The target is a DUF4907 domain-containing protein from Filimonas.

Target sequence: MLLAVVSCKEQKKKESPDDLLPIELKLVQLGEGQWGYDIYVDHKMYIKQDRIPAVSGLHAFVSKEEAEKTGKLVVEKIKKGQVPALSKAEIQQLNITIK

Starting minibinder: GAEELEIERDDDGYVLRVRRSPDGLRAVFALRDGDRVVIFSLMAPLDDDDPSDRRIRRLFRRHLRRALELARQ

Co-folded model of the target and the binder:
Amino acid sequence: MLLAVVSCKEQKKKESPDDLLPIELKLVQLGEGQWGYDIYVDHKMYIKQDRIPAVSGLHAFVSKEEAEKTGKLVVEKIKKGQVPALSKAEIQQLNITIK
Amino acid sequence: GAEELEIERDDDGYVLRVRRSPDGLRAVFALRDGDRVVIFSLMAPLDDDDPSDRRIRRLFRRHLRRALELARQ
């Protein structure tokens, strides 16, 4: 049985506009040892994240590098059409410092 | 003034609040995952004459729909 060969050609023309939107991650210093990130979609503010998500309490990221790796994961979720939210397990896998 | 759209599932403890203000839409999601709550917010601009704003609002609505789907699980 031959399957689905014809459908492949039309898939290229039906890419979601979300696949084509520029997504930019900007790291933001909020204070000494306090970092967050902003995510822009099509050059407009979409997410402003001043605190580590999915942890108890109000904690900023302690370094630019930890904010960056966290923000990059959220950017990848946007690109994949996933909800741009992080679970506790995902934060733990990133080895984020909680002070 | 701000217009508010709230989608709430009190039985499940989920809250989705969408608020309109002069500088855009803001959605705040409070999703229960076991005994914890995942909170995040999104912003979407409102100018209907700006194609960029319309594209961002489509993404915003898609994320709202996906969040509601997660709330059912």
């Amino acid at each position: 049985m031959l399957l689905a060969v014809v459908s492949c050609k039309e898939q290229k023309k039906k890419e979601s506009p979300d696949d084509l939107l520029p997504i930019e991650l900007k790291l933001v210093q909020l204070g000494e040892g306090q970092w967050g990130y902003d995510i822009y979609v099509d050059h407009k503010m979409y997410i402003k994240q001043d605190r580590i998500p999915a942890v108890s309490g109000l904690h900023a990221f302690v370094s630019k590098e930890e904010a960056e790796k966290t923000g990059k994961l959220v950017v990848e979720k946007i690109k994949k059409g996933q909800v741009p939210a992080l679970s506790k397990a995902e934060i733990q896998q990133l080895n984020i410092t909680i002070k | 003034g701000a217009e508010e759209l709230e989608i709430e599932r009190d039985d499940d403890g989920y809250v989705l609040r969408v608020r309109r203000s002069p500088d855009g839409l803001r959605a705040v999601f409070a999703l229960r995952d076991g005994d914890r709550v995942v909170i995040f917010s999104l912003m979407a601009p409102l100018d209907d004459d700006d194609p960029s704003d319309r594209r961002i609002r489509r993404l915003f609505r898609r994320h709202l729909r996906r969040a509601l789907e997660l709330a059912r699980q």

None of these binders has been made or tested, so every structure and binding effect here is a prediction.

The first design applies R58M/A67L to the starting binder, which is the template until something outperforms it. In the binder's helix, R58 has no lasting target contact and A67 rests against the target's V83. The computed verdict is a loss. M58 finds no partner, and L67 still meets V83, but the binder's F40 no longer does. The larger leucine may crowd that patch, though either substitution could be responsible.

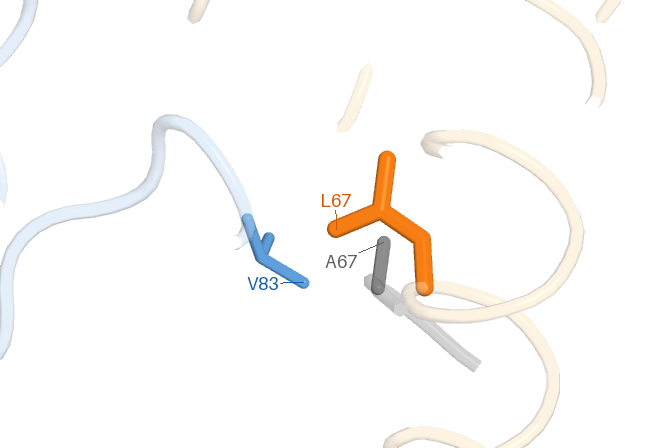
A67L beside the target's V83, with the old binder laid onto the new pose; the old side chain is gray, the new one orange and target residues blue. Here and below, any dashes link polar atoms that lie close in one sampled model; only those that persist from model to model count as bonds in the text.

Next comes F40I/L59V. F40, on the binder's third strand, covers the target's V83, P84 and A85, while L59 in the helix lies against the target's D18, V41 and Y46. This form is predicted to perform far worse than the template. No reliable bound pose emerges. Both replacements are smaller and branch close to the backbone, so either might leave a hydrophobic patch poorly filled.

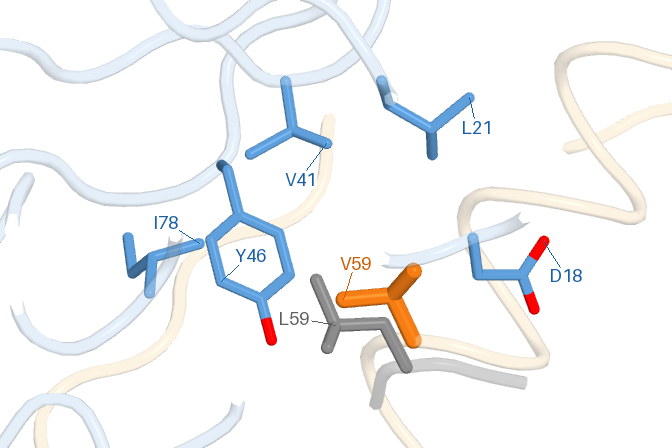
L59V with target residues D18, L21, V41, Y46 and I78.

F60Y adds a hydroxyl to a helix residue that leans on the target's Y46 and hydrogen-bonds to it through the backbone. The predicted outcome is a large loss of affinity. The complex cannot be modelled with confidence, perhaps because the hydroxyl lands in a tight, nonpolar space.

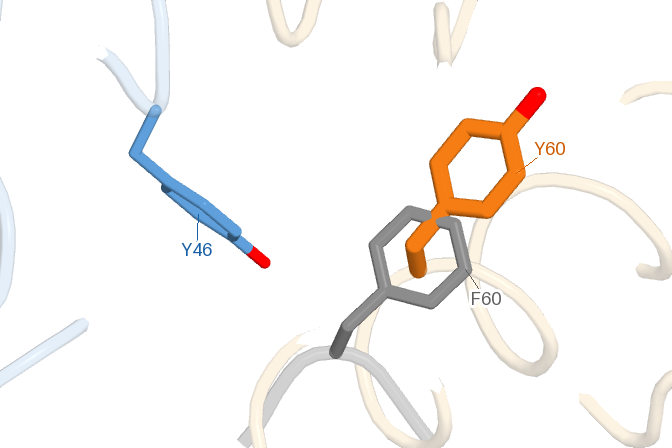
F60Y and the target's Y46.

G24R changes a binder loop glycine that makes no regular contact with the target. The verdict is a large predicted loss. There is no trustworthy pose to inspect, and the original contacts offer no explanation.

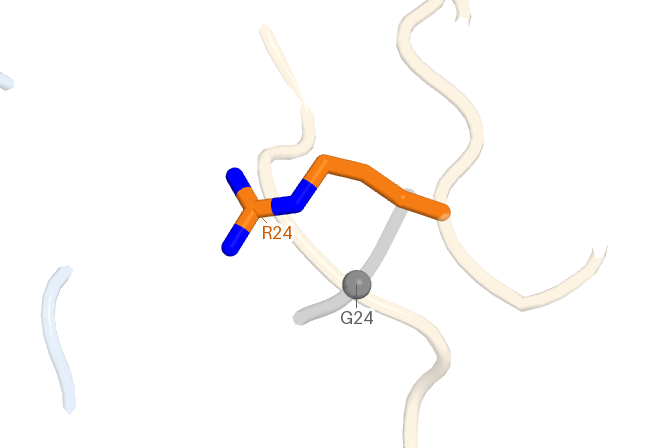
G24R laid onto the earlier design's pose, with no target residue near enough to draw.

R58W/R66F puts two aromatics on the helix. R58 has no steady partner, whereas R66 hydrogen-bonds to the backbone of the target's G81. Against the target, this form is expected to do much worse than the template. Its placement is uncertain. Phenylalanine cannot donate the hydrogen bond to G81, which may matter, but the tryptophan could also contribute.

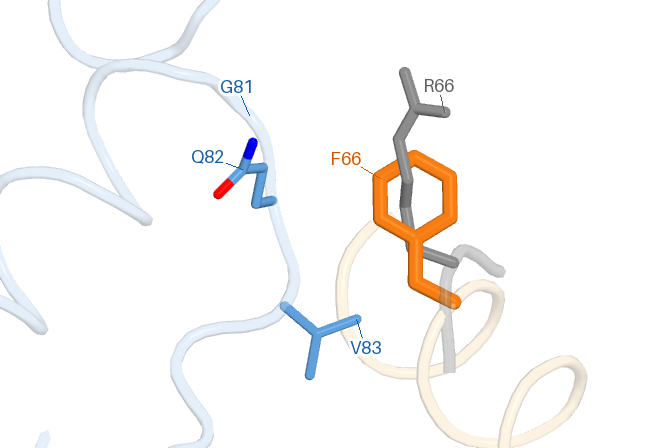
R66F with target residues G81, Q82 and V83.

R62K keeps the positive charge at a helix position that hydrogen-bonds to the target's S16. Predicted affinity is essentially unchanged, and the template stays. K62 holds no steady contact, and the backbone bond from the binder's F60 to the target's Y46 also drops out. Neither bond seems essential here.

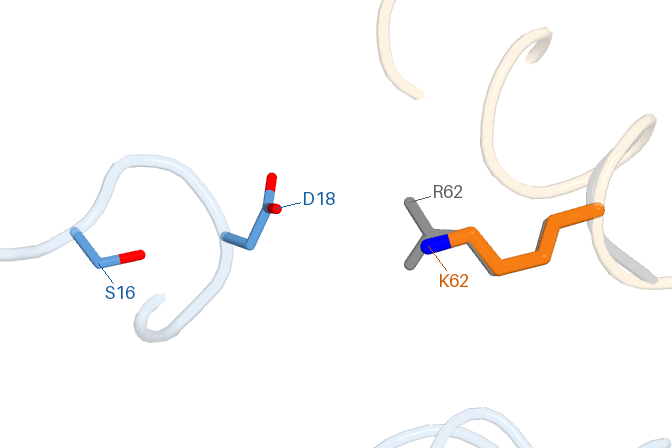
R62K with the target's S16 and D18.

R58Q changes the unpartnered helix arginine on its own. The computed verdict is neutral, so the template keeps R58. Q58 only grazes the target's D18, which suggests a peripheral position where the charge contributes little.

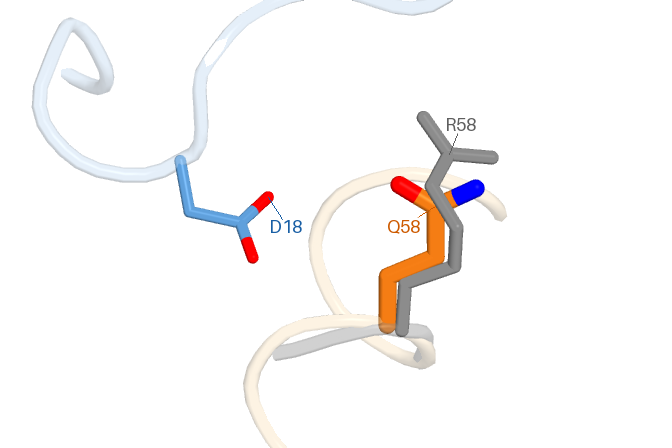
R58Q and the target's D18, with the old binder laid onto the new pose.

D53T/I56V alters the early part of the helix. D53 forms a salt bridge with the target's K44, and I56 sits among the target's V41, D42, K44 and Y46. The pair is predicted to outperform the template and becomes the new one. T53 gives up the salt bridge, and V56 keeps all its neighbors except D42. Smaller side chains may let the helix settle more comfortably, but the contacts show no clear cause, and the credit cannot be divided.

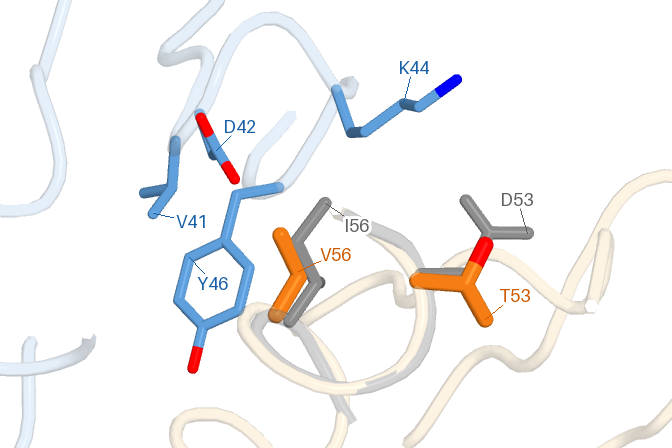
I56V and D53T with target residues V41, D42, K44 and Y46.

S52T/R66Q changes both ends of the helix's binding face, where S52 touches the target's D42 and R66 bonds to the backbone of the target's G81. The prediction is a loss of affinity. Both new residues hydrogen-bond to those same partners. Elsewhere, however, the binder's M43 stops packing against the target's Y46, and the binder's D50 loses its salt bridge to K44. A small shift in the pose may outweigh the bonds that remain.

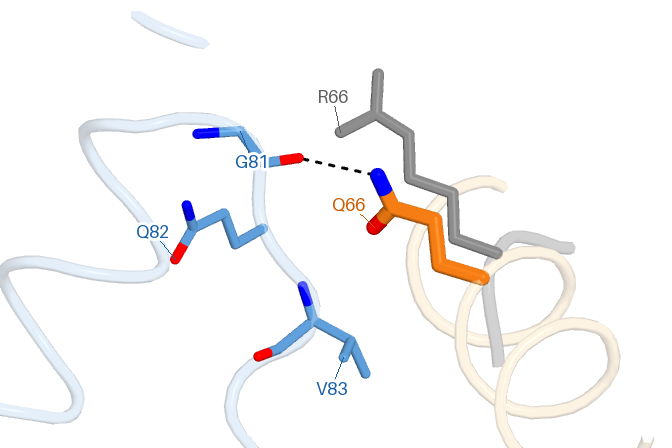
R66Q with target residues G81, Q82 and V83.

I39E/L42I moves to the third strand. I39 has no consistent target contact, and L42 lies against the target's Y46 and I47. The verdict is a predicted gain, and both substitutions join the template.

I42 keeps the same neighbors, while E39 forms a salt bridge with the target's R51, packs against P53 and A54, and hydrogen-bonds to the backbone of A54. Its own backbone pairs with that of the target's L86. The binder's V37 now also touches the target's A54 and pairs with the backbone of K88, although the D50 salt bridge is lost. Glutamate plausibly anchors this end of the strand by meeting an opposite charge, but it is never tried without I42.

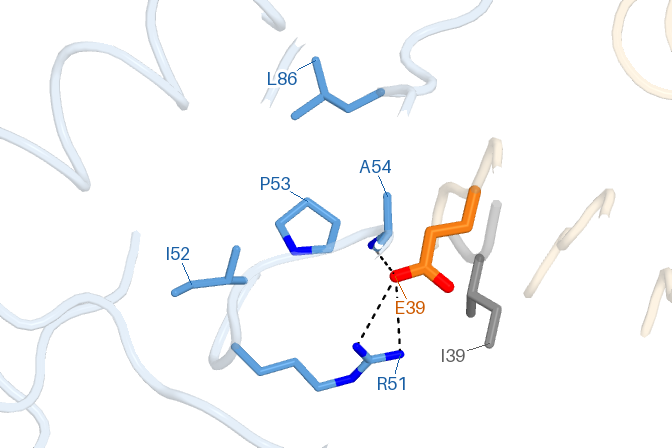
I39E with target residues R51, I52, P53, A54 and L86.

T53K/L59I returns to the helix, where T53 just brushes the target's K44 and L59 presses on the target's V41 and Y46. This form is modelled as far worse than the template. K53 has no stable partner, and I59 keeps Y46 but trades V41 for D18 and L21. The binder's V37, E39 and M43 each lose a packing contact too. Repulsion between K53 and the target's K44 could be responsible, as could isoleucine's branched shape, which it shares with the valine tried earlier at 59.

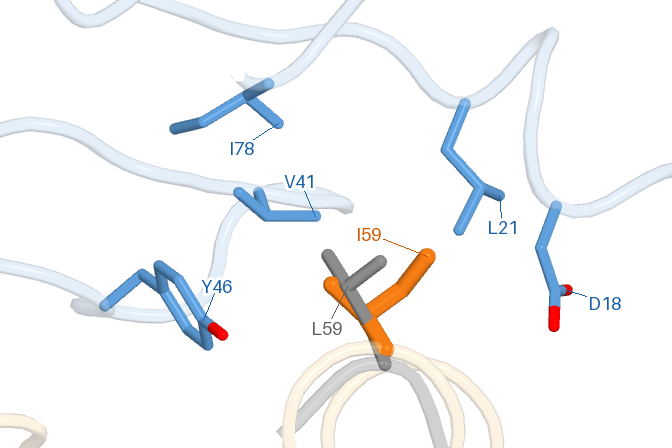
L59I with target residues D18, L21, V41, Y46 and I78.

I42L/F60R restores the strand's original leucine and puts a charge in the helix. I42 contacts the target's Y46 and I47, and F60 bonds to Y46 through its backbone. The predicted outcome is a steep drop in affinity. No dependable pose is found. Because earlier templates accommodate L42, arginine is the likelier cause, and together with F60Y this suggests that position 60 tolerates polar groups poorly.

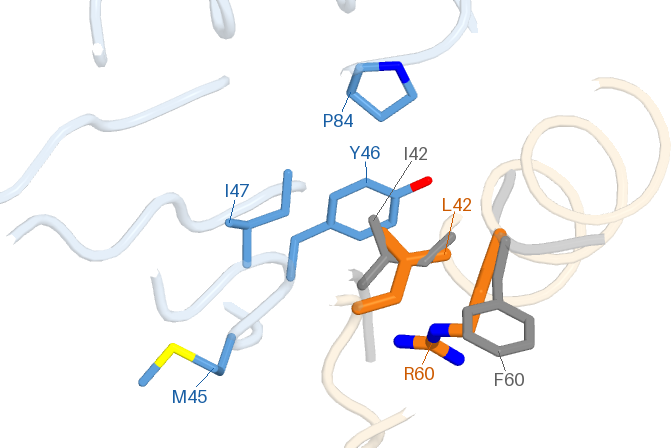
I42L and F60R with target residues M45, Y46, I47 and P84.

V37I/D50L changes a strand residue that touches the target's A54 and pairs with the backbone of K88, along with a loop aspartate that skims the target's K44. The computed verdict is a loss. I37 preserves the valine's contacts, and L50 finds none. The binder's T53 now packs against K44, but S52 loses its hydrogen bonds to the target's D42, and R62 its salt bridge to the target's D19. Aspartates just ahead of a helix often stabilize its first turn, so removing D50 may unsettle it, though the pair leaves this unproven.

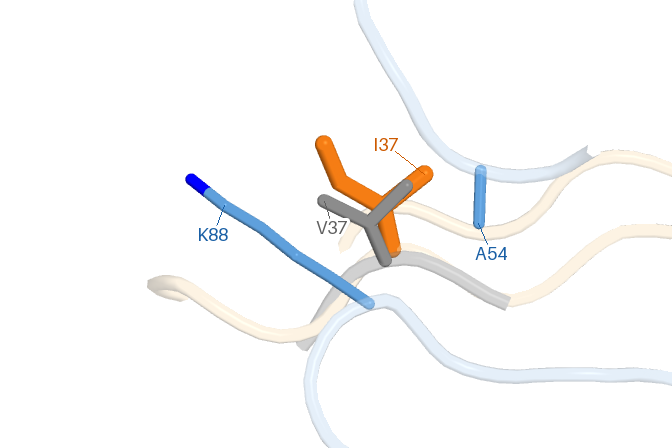
V37I with the target's A54 and K88.

A27L enlarges a residue on the binder's second strand that has no steady target contact. The design is expected to perform far below the template. L27 does not engage the target either, yet the binder's E39 stops packing against the target's P53 and A54, and M43 against Y46. The added bulk probably disturbs the binder's own packing and displaces the binding strand.

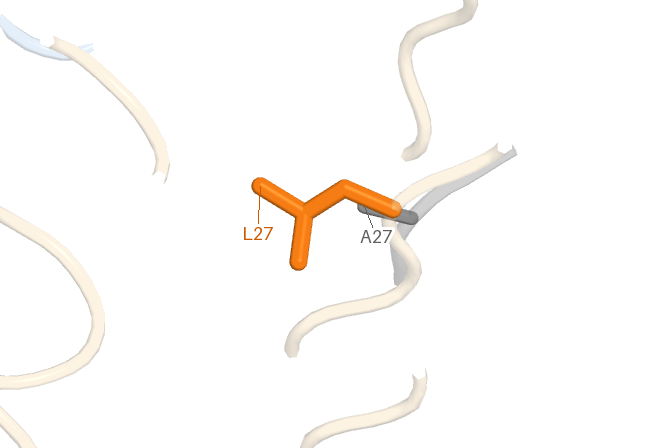
A27L, with no target residue near enough to draw.

F40M replaces the third strand's aromatic ring, which in this template rests on the target's V83 and A85. The prediction is a gain of affinity, and M40 enters the template. Methionine contacts the target's P84 and A85, and the binder's V37 gains packing against K88, while the binder's H63 loses its bond to the backbone of Q82. A long, flexible side chain may follow this surface better than a rigid ring or the short, branched isoleucine tried earlier alongside L59V.

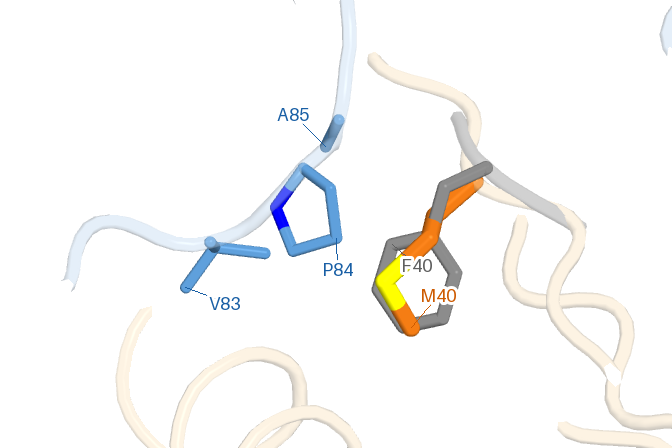
F40M with target residues V83, P84 and A85.

G24R is now tried on this template, where the loop glycine still has no regular target contact. The computed verdict is neutral, and G24 stays. R24 makes only glancing contact with the target's M45. The same substitution was very costly in the starting binder, so its effect appears to depend on context, and the more extensive interface may now absorb it.

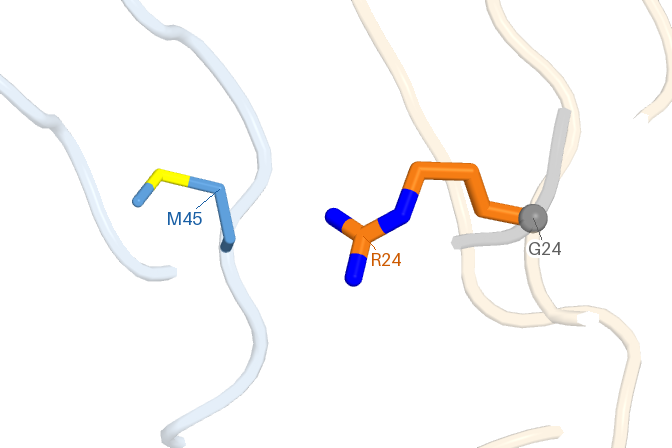
G24R and the target's M45.

D11G removes a side chain from another binder loop, also without a lasting target contact. This form is predicted to perform on a par with the template and is not carried forward. G11 makes no steady contact either, as fits a position outside the interface.

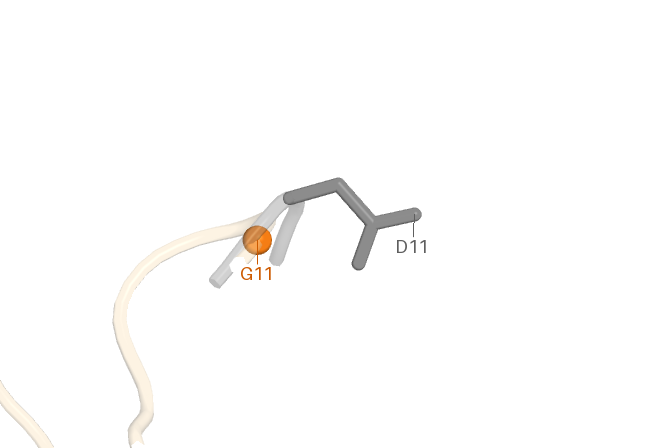
D11G, with no target residue near enough to draw.

The best design overall carries I39E/F40M/L42I/D53T/I56V. It is predicted to bind far better than the starting binder, with a confidently modelled interface.

Final sequence: GAEELEIERDDDGYVLRVRRSPDGLRAVFALRDGDRVVEMSIMAPLDDDDPSTRRVRRLFRRHLRRALELARQ

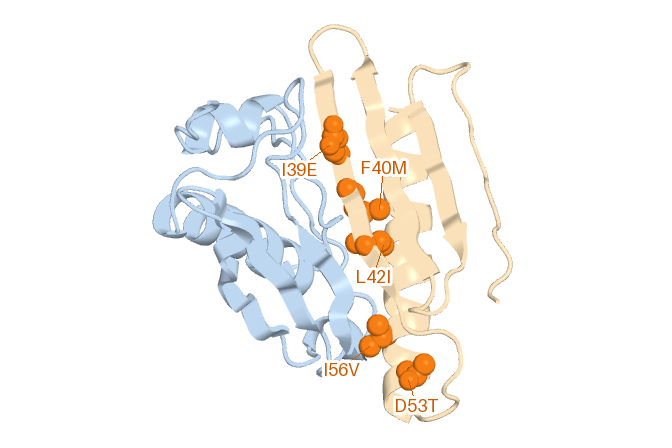
The final complex, with the target in pale blue, the binder in pale orange and side chains that differ from the start as orange spheres.

Against this target, the predictions favor a strand and a helix that meet around the target's Y46. The strand pairs its backbone with the target's K88, L86 and Y46 through binder positions 37, 39 and 43. Its favored side chains are glutamate at 39 facing the target's R51, flexible methionine at 40 over P84 and A85, and hydrophobic residues at 42 and 43 against M45, Y46 and I47.

On the helix, the preferred combination is small residues at 53 and 56 beside the target's K44, leucine at 59 and phenylalanine at 60. The binder's H63 hydrogen-bonds to the target's Y46 and packs against I78 and P84, though it is never varied. Polar contacts line the edges, from the binder's S52 and R55 to the target's D42, and from R66 to G81. Positions 58 and 62 accept conservative polar replacements in the starting binder.

The predictions argue most directly against a polar group at 60 and extra bulk at 27. Less certainly, since these changes come in pairs, they disfavor valine or isoleucine at 59, lysine at 53, leucine at 50 or 67, and aromatics at 58 and 66.